Biochemist: The target is a 3'-5' exonuclease domain-containing protein from commelinids.

Target sequence: MATEIQGYYDDGTVVVSFDADHIDTTVTNFGSVVEWWLGETYRLHGRGGHIAGLDVEWRPARVPGPVVPPVAVLQICVDHRCLVFQILRADYVPDALSRFLADHRFTFVGVGIGDDVAKLGAGYGLWVASAVDLRELAADTLGRPVLRRAGLPALVWVVMGLQMQKPHHVRDAPALSDDQVKYACADAFASFEVGLRLYDGDY

Starting minibinder: QRFNVNKAFADNAGDPRFQALYAEYLKLLEQLMDNEQKPKDFYASEKRDDPEIDKALSDEFDDIFKQAGQVNERMKQ

The predicted pose of the binder on its target:
Amino acid sequence: MATEIQGYYDDGTVVVSFDADHIDTTVTNFGSVVEWWLGETYRLHGRGGHIAGLDVEWRPARVPGPVVPPVAVLQICVDHRCLVFQILRADYVPDALSRFLADHRFTFVGVGIGDDVAKLGAGYGLWVASAVDLRELAADTLGRPVLRRAGLPALVWVVMGLQMQKPHHVRDAPALSDDQVKYACADAFASFEVGLRLYDGDY
Amino acid sequence: QRFNVNKAFADNAGDPRFQALYAEYLKLLEQLMDNEQKPKDFYASEKRDDPEIDKALSDEFDDIFKQAGQVNERMKQ
Repeated sequence: MATEIQGYYDDGTVVVSFDADHIDTTVTNFGSVVEWWLGETYRLHGRGGHIAGLDVEWRPARVPGPVVPPVAVLQICVDHRCLVFQILRADYVPDALSRFLADHRFTFVGVGIGDDVAKLGAGYGLWVASAVDLRELAADTLGRPVLRRAGLPALVWVVMGLQMQKPHHVRDAPALSDDQVKYACADAFASFEVGLRLYDGDY
Repeated sequence: QRFNVNKAFADNAGDPRFQALYAEYLKLLEQLMDNEQKPKDFYASEKRDDPEIDKALSDEFDDIFKQAGQVNERMKQ
């Protein structure tokens, strides 16, 4: 299964395909665009509880040491809308993002999400109120303990029946390439969709 | 409609041909999970920048990925 850029809206929104799904992807380093994206998310989903896919990217240290590199890119996917926030390069980190991540009405899901949450806390003082590791959710829901050691491609195959392309490392850069955008979106959307299917029993 | 491996197994549990295919599926799943762990070990090691090891891990993933697709197509039949 291939992930592809399908096109662009006039406002610069990138349309990414993941199998039959099309995801409207907002790529930004501006806090105001993040505020707009979150405002639209609340408008579309009201005040009800939802699943949000969460993933992060960071620049690995060239030499191992005690300094942990801060998160460079934060991806959040709700339904078929994905934010790719270049948080390391942001003009500011909006309070709306802090409130969104702390909103118990959203359950944030991802593989190894505990480490991602820890990095967001250490680097930006952000706290995620409700985070669920997809490895644990899948193992428990499907009664298959071995899945606690699964990566995202294995979970996508088990839950969705799809062969996800190998994850690519998204490097910190002033502008993300199309390849970086599509893989960043794909990781967050796949996390969202796997989580949604596990909670809905659609597996 | 999306393909559902778990439903396919449940619907075909009595078919010996499907049972053999499902065993192959489970073996490949184990291989995929093992391959997914190897990059974590590699990037935590002093050899994390070795391009030959990185290529070998990528080639192994690509082979498993191809086989997984073949199993999926066969399970749909």

Structural biologist: All the structures here, and the effect of every swap on binding, are computed predictions rather than measurements.

Biochemist: What does G69K do, in the binder's third helix?

Structural biologist: It is predicted to boost binding greatly. Gly69 only grazes the target's Gln163, whereas lysine hydrogen-bonds to it and lies against target Trp157. A long hydrocarbon stem with a polar tip plausibly suits that pair, though the binder also shifts, bringing its Pro39 and Tyr43 to target Lys166. This variant becomes the parent sequence, on which further swaps are made.

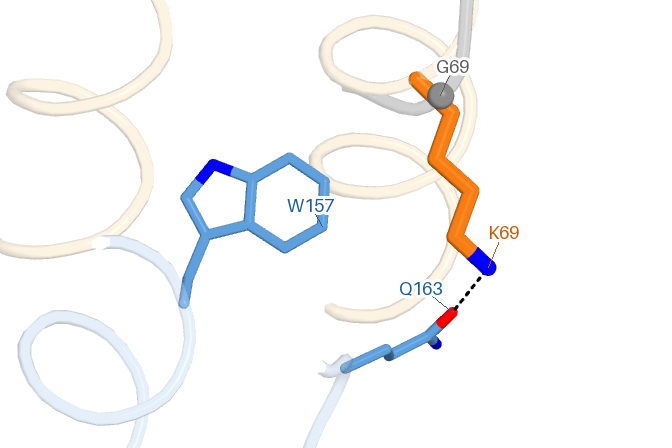
G69K beside target Trp157 and Gln163, with the old binder laid onto the new pose, the old residue gray, the new one orange and target residues blue. Only one of the repeated predictions is pictured each time, with dashes for its possible hydrogen bonds; the description keeps to bonds found in a majority of the models.

Biochemist: What about R2Y+D54L?

Structural biologist: Computed binding goes down sharply, so the parent sequence stays. In the binder's opening loop, Arg2 forms a salt bridge with target Asp19; tyrosine instead meets target Met160, Tyr203 and the Val159 backbone. In helix 3, replacing Asp54 removes a salt bridge to target Lys166, and leucine finds no lasting partner. Binder Pro39, Tyr43 and Leu57 lose that lysine too. This variant alone cannot separate the two swaps.

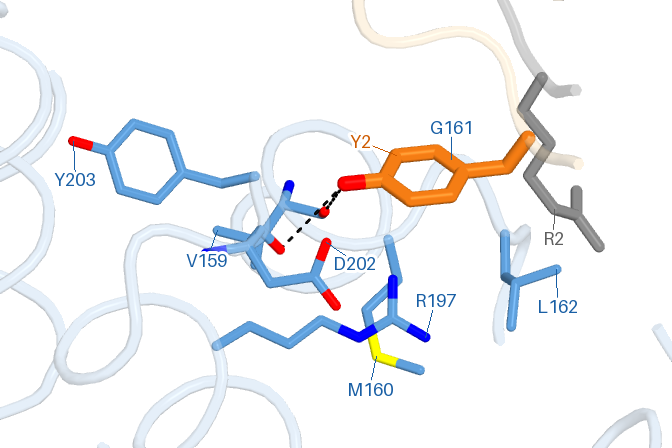
R2Y with target residues including Val159, Met160, Leu162 and Tyr203.

Biochemist: How does Y43R+A68K fare?

Structural biologist: It is strongly disfavored by the calculation and is dropped. Tyr43, in binder helix 2, hydrogen-bonds to target Lys166 and rests against His168 and His169; arginine keeps only His169. In helix 3, Lys68 touches target Trp157 as alanine does. Extra positive charge near the target's Lys166 may be unwelcome, but either swap could be responsible.

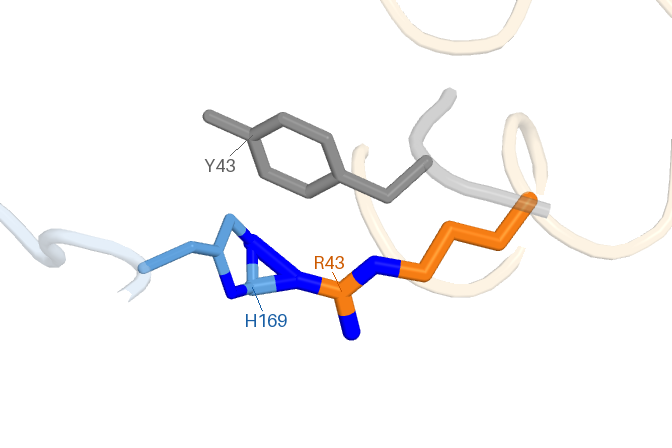
Y43R beside target His169, with the old binder laid onto the new pose.

Biochemist: And M33V, in helix 2?

Structural biologist: Predicted binding is reduced, and the parent sequence stands. Met33 covers the target's Val146, Arg149, Ala150 and Ala154. The shorter valine keeps all but Ala154. That lost reach may matter, although contacts also rearrange elsewhere, with binder Phe61 leaving target Pro167.

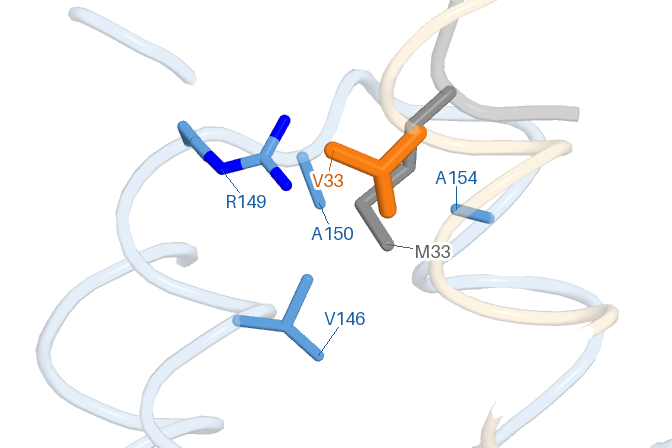
M33V among target Val146, Arg149, Ala150 and Ala154.

Biochemist: What happens with R2F?

Structural biologist: Predicted binding is essentially unchanged, so Arg2 stays. Phenylalanine trades the salt bridge with target Asp19 for packing against target Met160 and Gly161. Since an aromatic ring is tolerated here, D54L looks the likelier cause of the loss in R2Y+D54L, though phenylalanine is an imperfect stand-in for tyrosine.

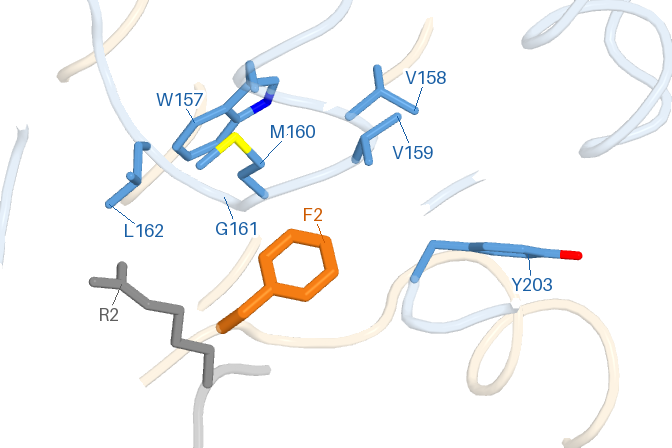
R2F with target residues including Met160, Gly161 and Leu162.

Biochemist: What does M33V+P39M give?

Structural biologist: Computed binding goes up, and both swaps enter the parent sequence. Val33 again lets go of target Ala154. Further along helix 2, Met39 lies against target Lys166 and Pro167, just as proline does. Because M33V alone is disfavored in the same background, the gain points to P39M. The contacts don't show why, but proline lacks a backbone amide hydrogen, so replacing it may relieve the helix.

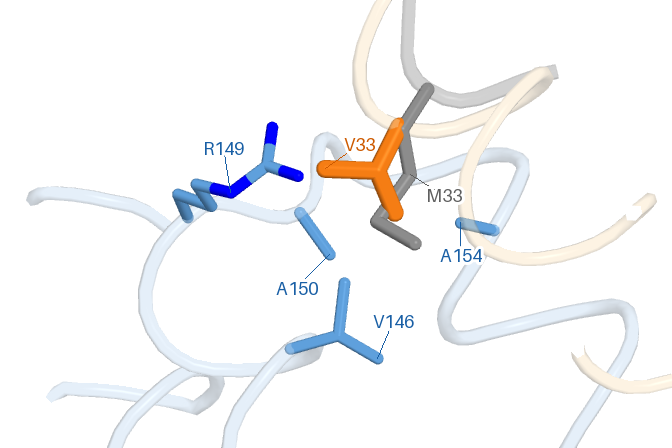
M33V in the paired variant, with target Val146, Arg149, Ala150 and Ala154.

Biochemist: How about F61V, in helix 3?

Structural biologist: It is expected to reduce affinity, so Phe61 is kept. The ring spans the target's Pro153, Gln165 and Lys166, while valine makes no consistent contact with the target. It is probably too short to reach this surface.

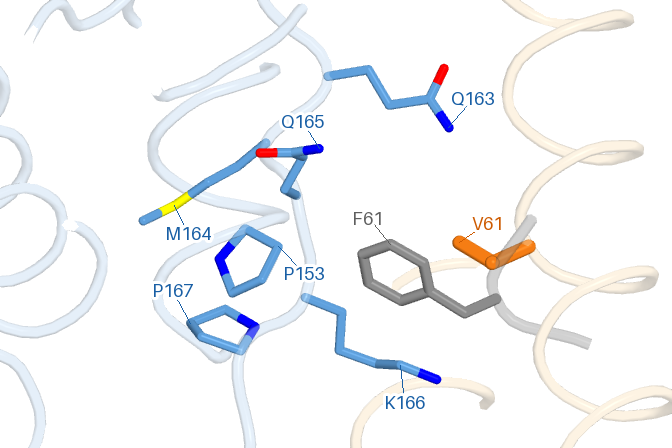
F61V with target residues including Pro153, Gln165 and Lys166.

Biochemist: And R48Y, in the loop between helices 2 and 3?

Structural biologist: Computed binding stays about level, and the swap is not adopted. Arg48 hydrogen-bonds to the backbone of target Ala61 but sits near the like charge of target Arg62. Tyrosine instead rests against target Pro60 and Arg62, hydrogen-bonding to the latter. Removing a repulsion looks attractive, yet the gains and losses seem to cancel.

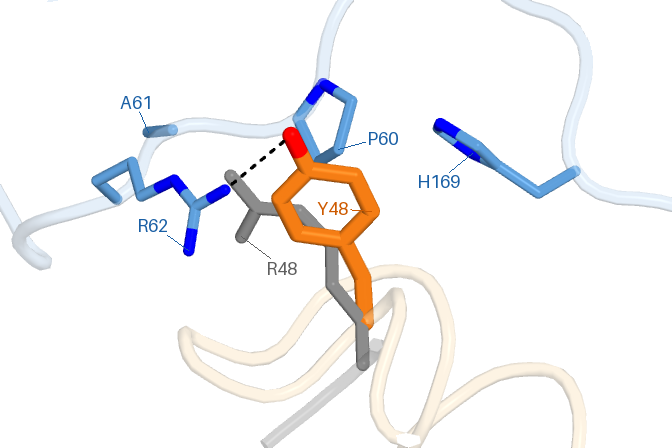
R48Y near target Pro60, Ala61, Arg62 and His169.

Biochemist: What is the effect of D34Y, in helix 2?

Structural biologist: Predicted binding is about the same, so Asp34 remains. Its salt bridge with target Arg149 disappears, and tyrosine gains no stable contact in return. That bridge appears dispensable, perhaps because binder Glu30 can pair with the same arginine.

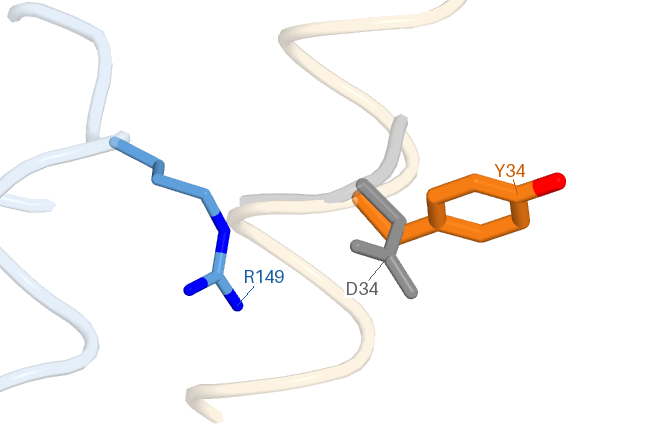
D34Y beside target Arg149.

Biochemist: What about A68Y, in helix 3?

Structural biologist: It is predicted to diminish binding and is set aside. Both alanine and tyrosine touch target Trp157, but with tyrosine present, binder Tyr25 loses its hydrogen bond to that tryptophan and binder Lys69 no longer lies against it. The large, rigid ring may crowd its neighbors.

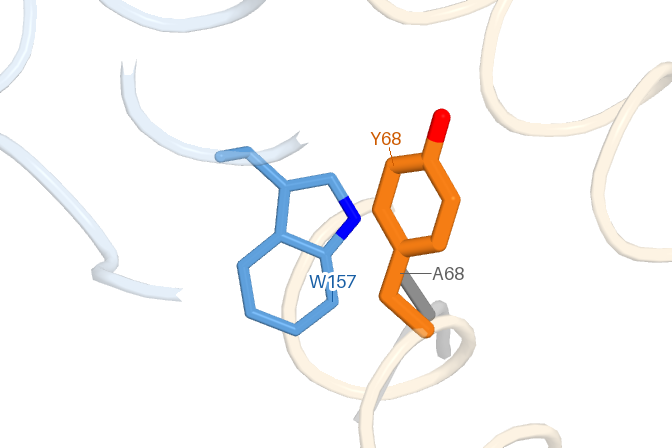
A68Y beside target Trp157.

Biochemist: How does M39Q compare with the parent sequence?

Structural biologist: Computed binding hardly moves, and Met39 stays. Glutamine only brushes target Lys166 and Pro167, where methionine sits snugly. That fits the idea that the benefit at this position comes from having a helix-friendly residue in place of proline, more than from methionine's packing.

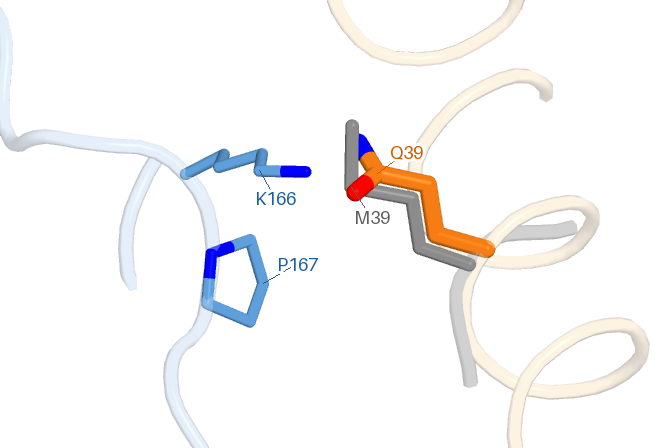
M39Q next to target Lys166 and Pro167.

Biochemist: And F65V, in helix 3?

Structural biologist: Predicted binding is reduced, so Phe65 is retained. Valine still touches the same target residues, Trp157 and Gln163, but binder Tyr25 comes away from Trp157 and binder Glu36 from target Pro153. I infer that the bulk of phenylalanine supports the surrounding packing.

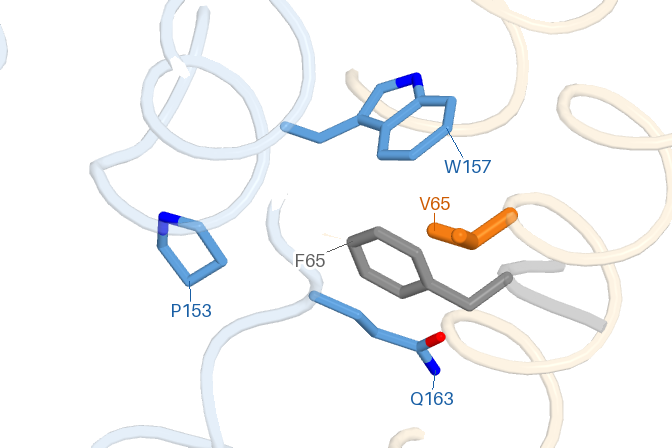
F65V with target Pro153, Trp157 and Gln163.

Biochemist: What does E36M do, in helix 2?

Structural biologist: It is expected to reduce affinity greatly and is not kept. Glu36 hydrogen-bonds to the target backbone at Gly151 and Ala154. Methionine touches target Gly151, Pro153 and Pro167 but makes neither bond. A likely problem is that it pushes a long, greasy side chain against backbone groups that prefer a polar partner or water.

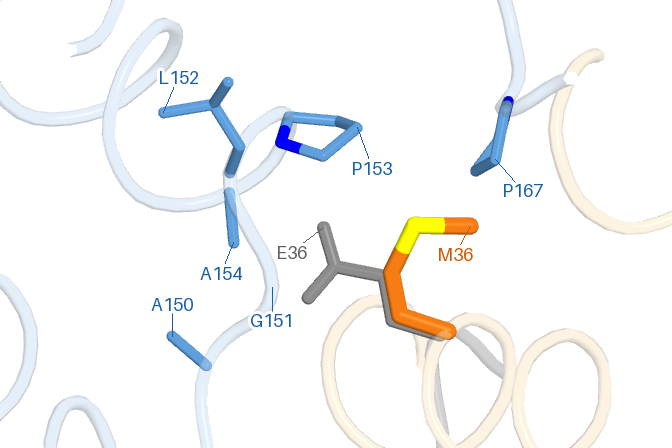
E36M with target residues including Gly151, Pro153, Ala154 and Pro167.

Biochemist: How about L29D, in the same helix?

Structural biologist: Predicted binding is roughly unchanged, and Leu29 stays. Leucine sits on a hydrophobic patch formed by target Val146, Leu147 and Val158. Aspartate gives that up for a salt bridge with target Arg144 and a hydrogen bond to Trp157. These polar partners at the edge of the patch apparently make up for the lost packing.

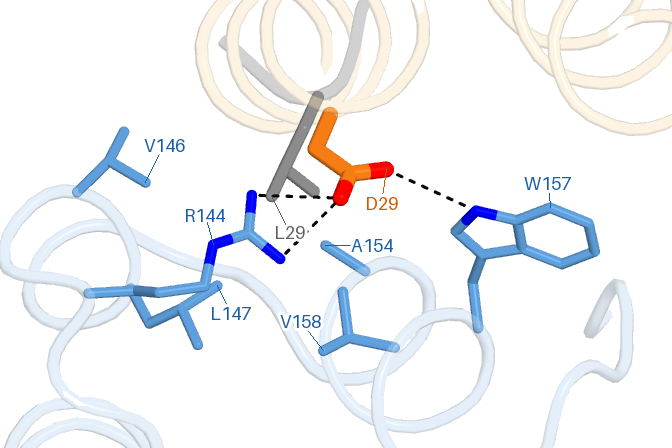
L29D with target residues including Arg144, Val146, Leu147, Trp157 and Val158.

Biochemist: What happens with A68L?

Structural biologist: It is expected to enhance affinity and joins the parent sequence. Leucine has the same partner as alanine, target Trp157, but probably covers more of its ring. Unlike tyrosine, it leaves the contacts of binder Tyr25 and Lys69 with that tryptophan intact, so shape seems to matter as well as size.

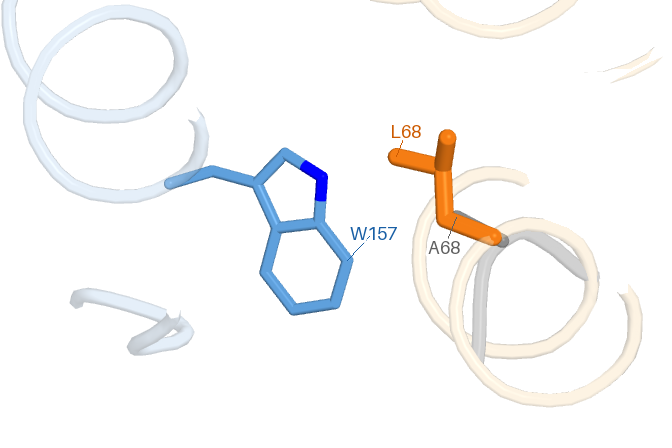
A68L beside target Trp157.

Biochemist: And E36S?

Structural biologist: Computed binding holds about steady, and the parent sequence keeps Glu36. Serine loses the backbone hydrogen bonds to target Gly151 and Ala154, and only skims Gly151 and Pro153. Those bonds therefore look nonessential, at least in this background. The penalty for methionine more likely reflects its own poor fit, whereas a small polar residue may leave room for water.

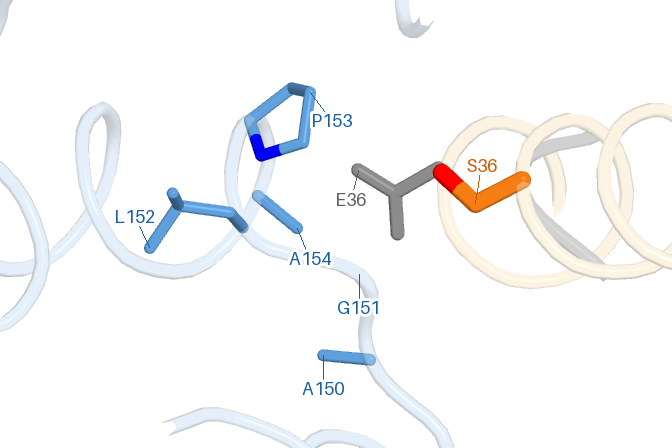
E36S beside the target stretch from Ala150 to Ala154.

Biochemist: What does E36N+F61L give?

Structural biologist: The calculation has no clear preference, so neither swap is carried forward. Asparagine touches only target Gly151, without glutamate's backbone bonds. Leucine keeps target Lys166 but loses the phenylalanine's contacts with Pro153 and Gln165. It may preserve enough reach where valine does not, although paired swaps can mask each other.

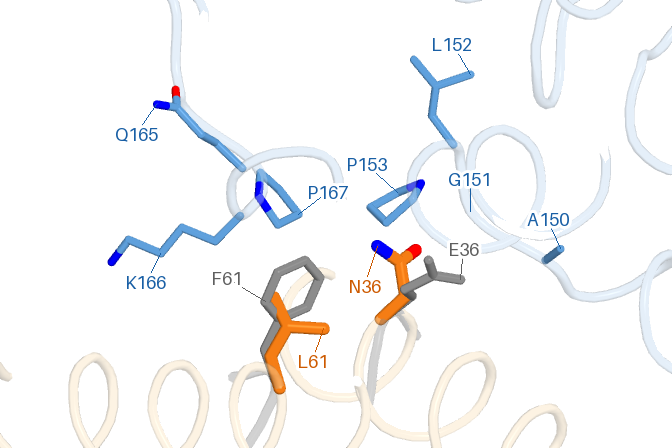
E36N+F61L with target residues including Gly151, Pro153, Gln165 and Lys166.

Biochemist: How does Y22E fare, in helix 2?

Structural biologist: Predicted binding is improved, and this variant becomes the parent sequence. Tyr22 lies against target Arg144 and hydrogen-bonds to it. Glutamate keeps the packing and forms a salt bridge, while binder Leu26 also comes to rest on that arginine. Charge complementarity is the likely reason, though a new hydrogen bond from binder Asp62 to target Gln163 may contribute.

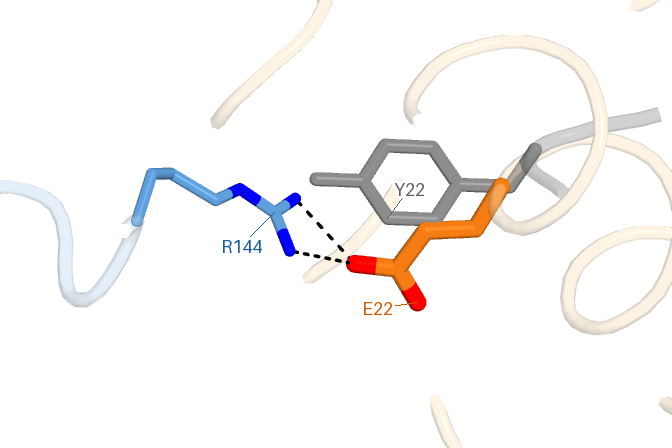
Y22E beside target Arg144.

Biochemist: Which design ranks highest overall?

Structural biologist: The one carrying Y22E+M33V+P39M+A68L+G69K. Its predicted binding is far better than that of the starting sequence, and its interface is modelled with confidence.

Final sequence: QRFNVNKAFADNAGDPRFQALEAEYLKLLEQLVDNEQKMKDFYASEKRDDPEIDKALSDEFDDIFKQLKQVNERMKQ

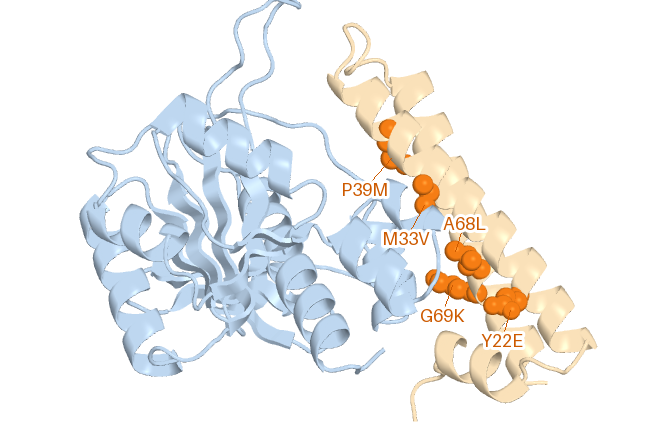
The whole final complex, with the target pale blue, the binder pale orange and side chains that differ from the start as orange spheres.

Biochemist: So what does this target want from a binder?

Structural biologist: The predictions favor a well-fitted hydrophobic face on helix 3, covering the target's Trp157 and Pro153 and the loop from Gln163 to Lys166. That means phenylalanine at binder position 65, a large nonpolar residue such as phenylalanine at 61, leucine at 68, and lysine at 69 to lie along Trp157 and hydrogen-bond to Gln163.

Around that core, they favor glutamate at binder position 22 facing target Arg144, a polar residue at 36, and a helix-friendly methionine or glutamine at 39. Binder Tyr43 and Asp54, which both engage target Lys166, seem worth keeping, though that evidence comes only from paired swaps. Binder positions 2, 29, 34 and 48 tolerate the single swaps tried, and Val33 is carried along with no sign of a benefit of its own.

The calculation argues against shrinking binder position 61 or 65 to valine, putting tyrosine at 68, leaving glycine at 69 or proline at 39, and placing methionine at 36 against the target's backbone.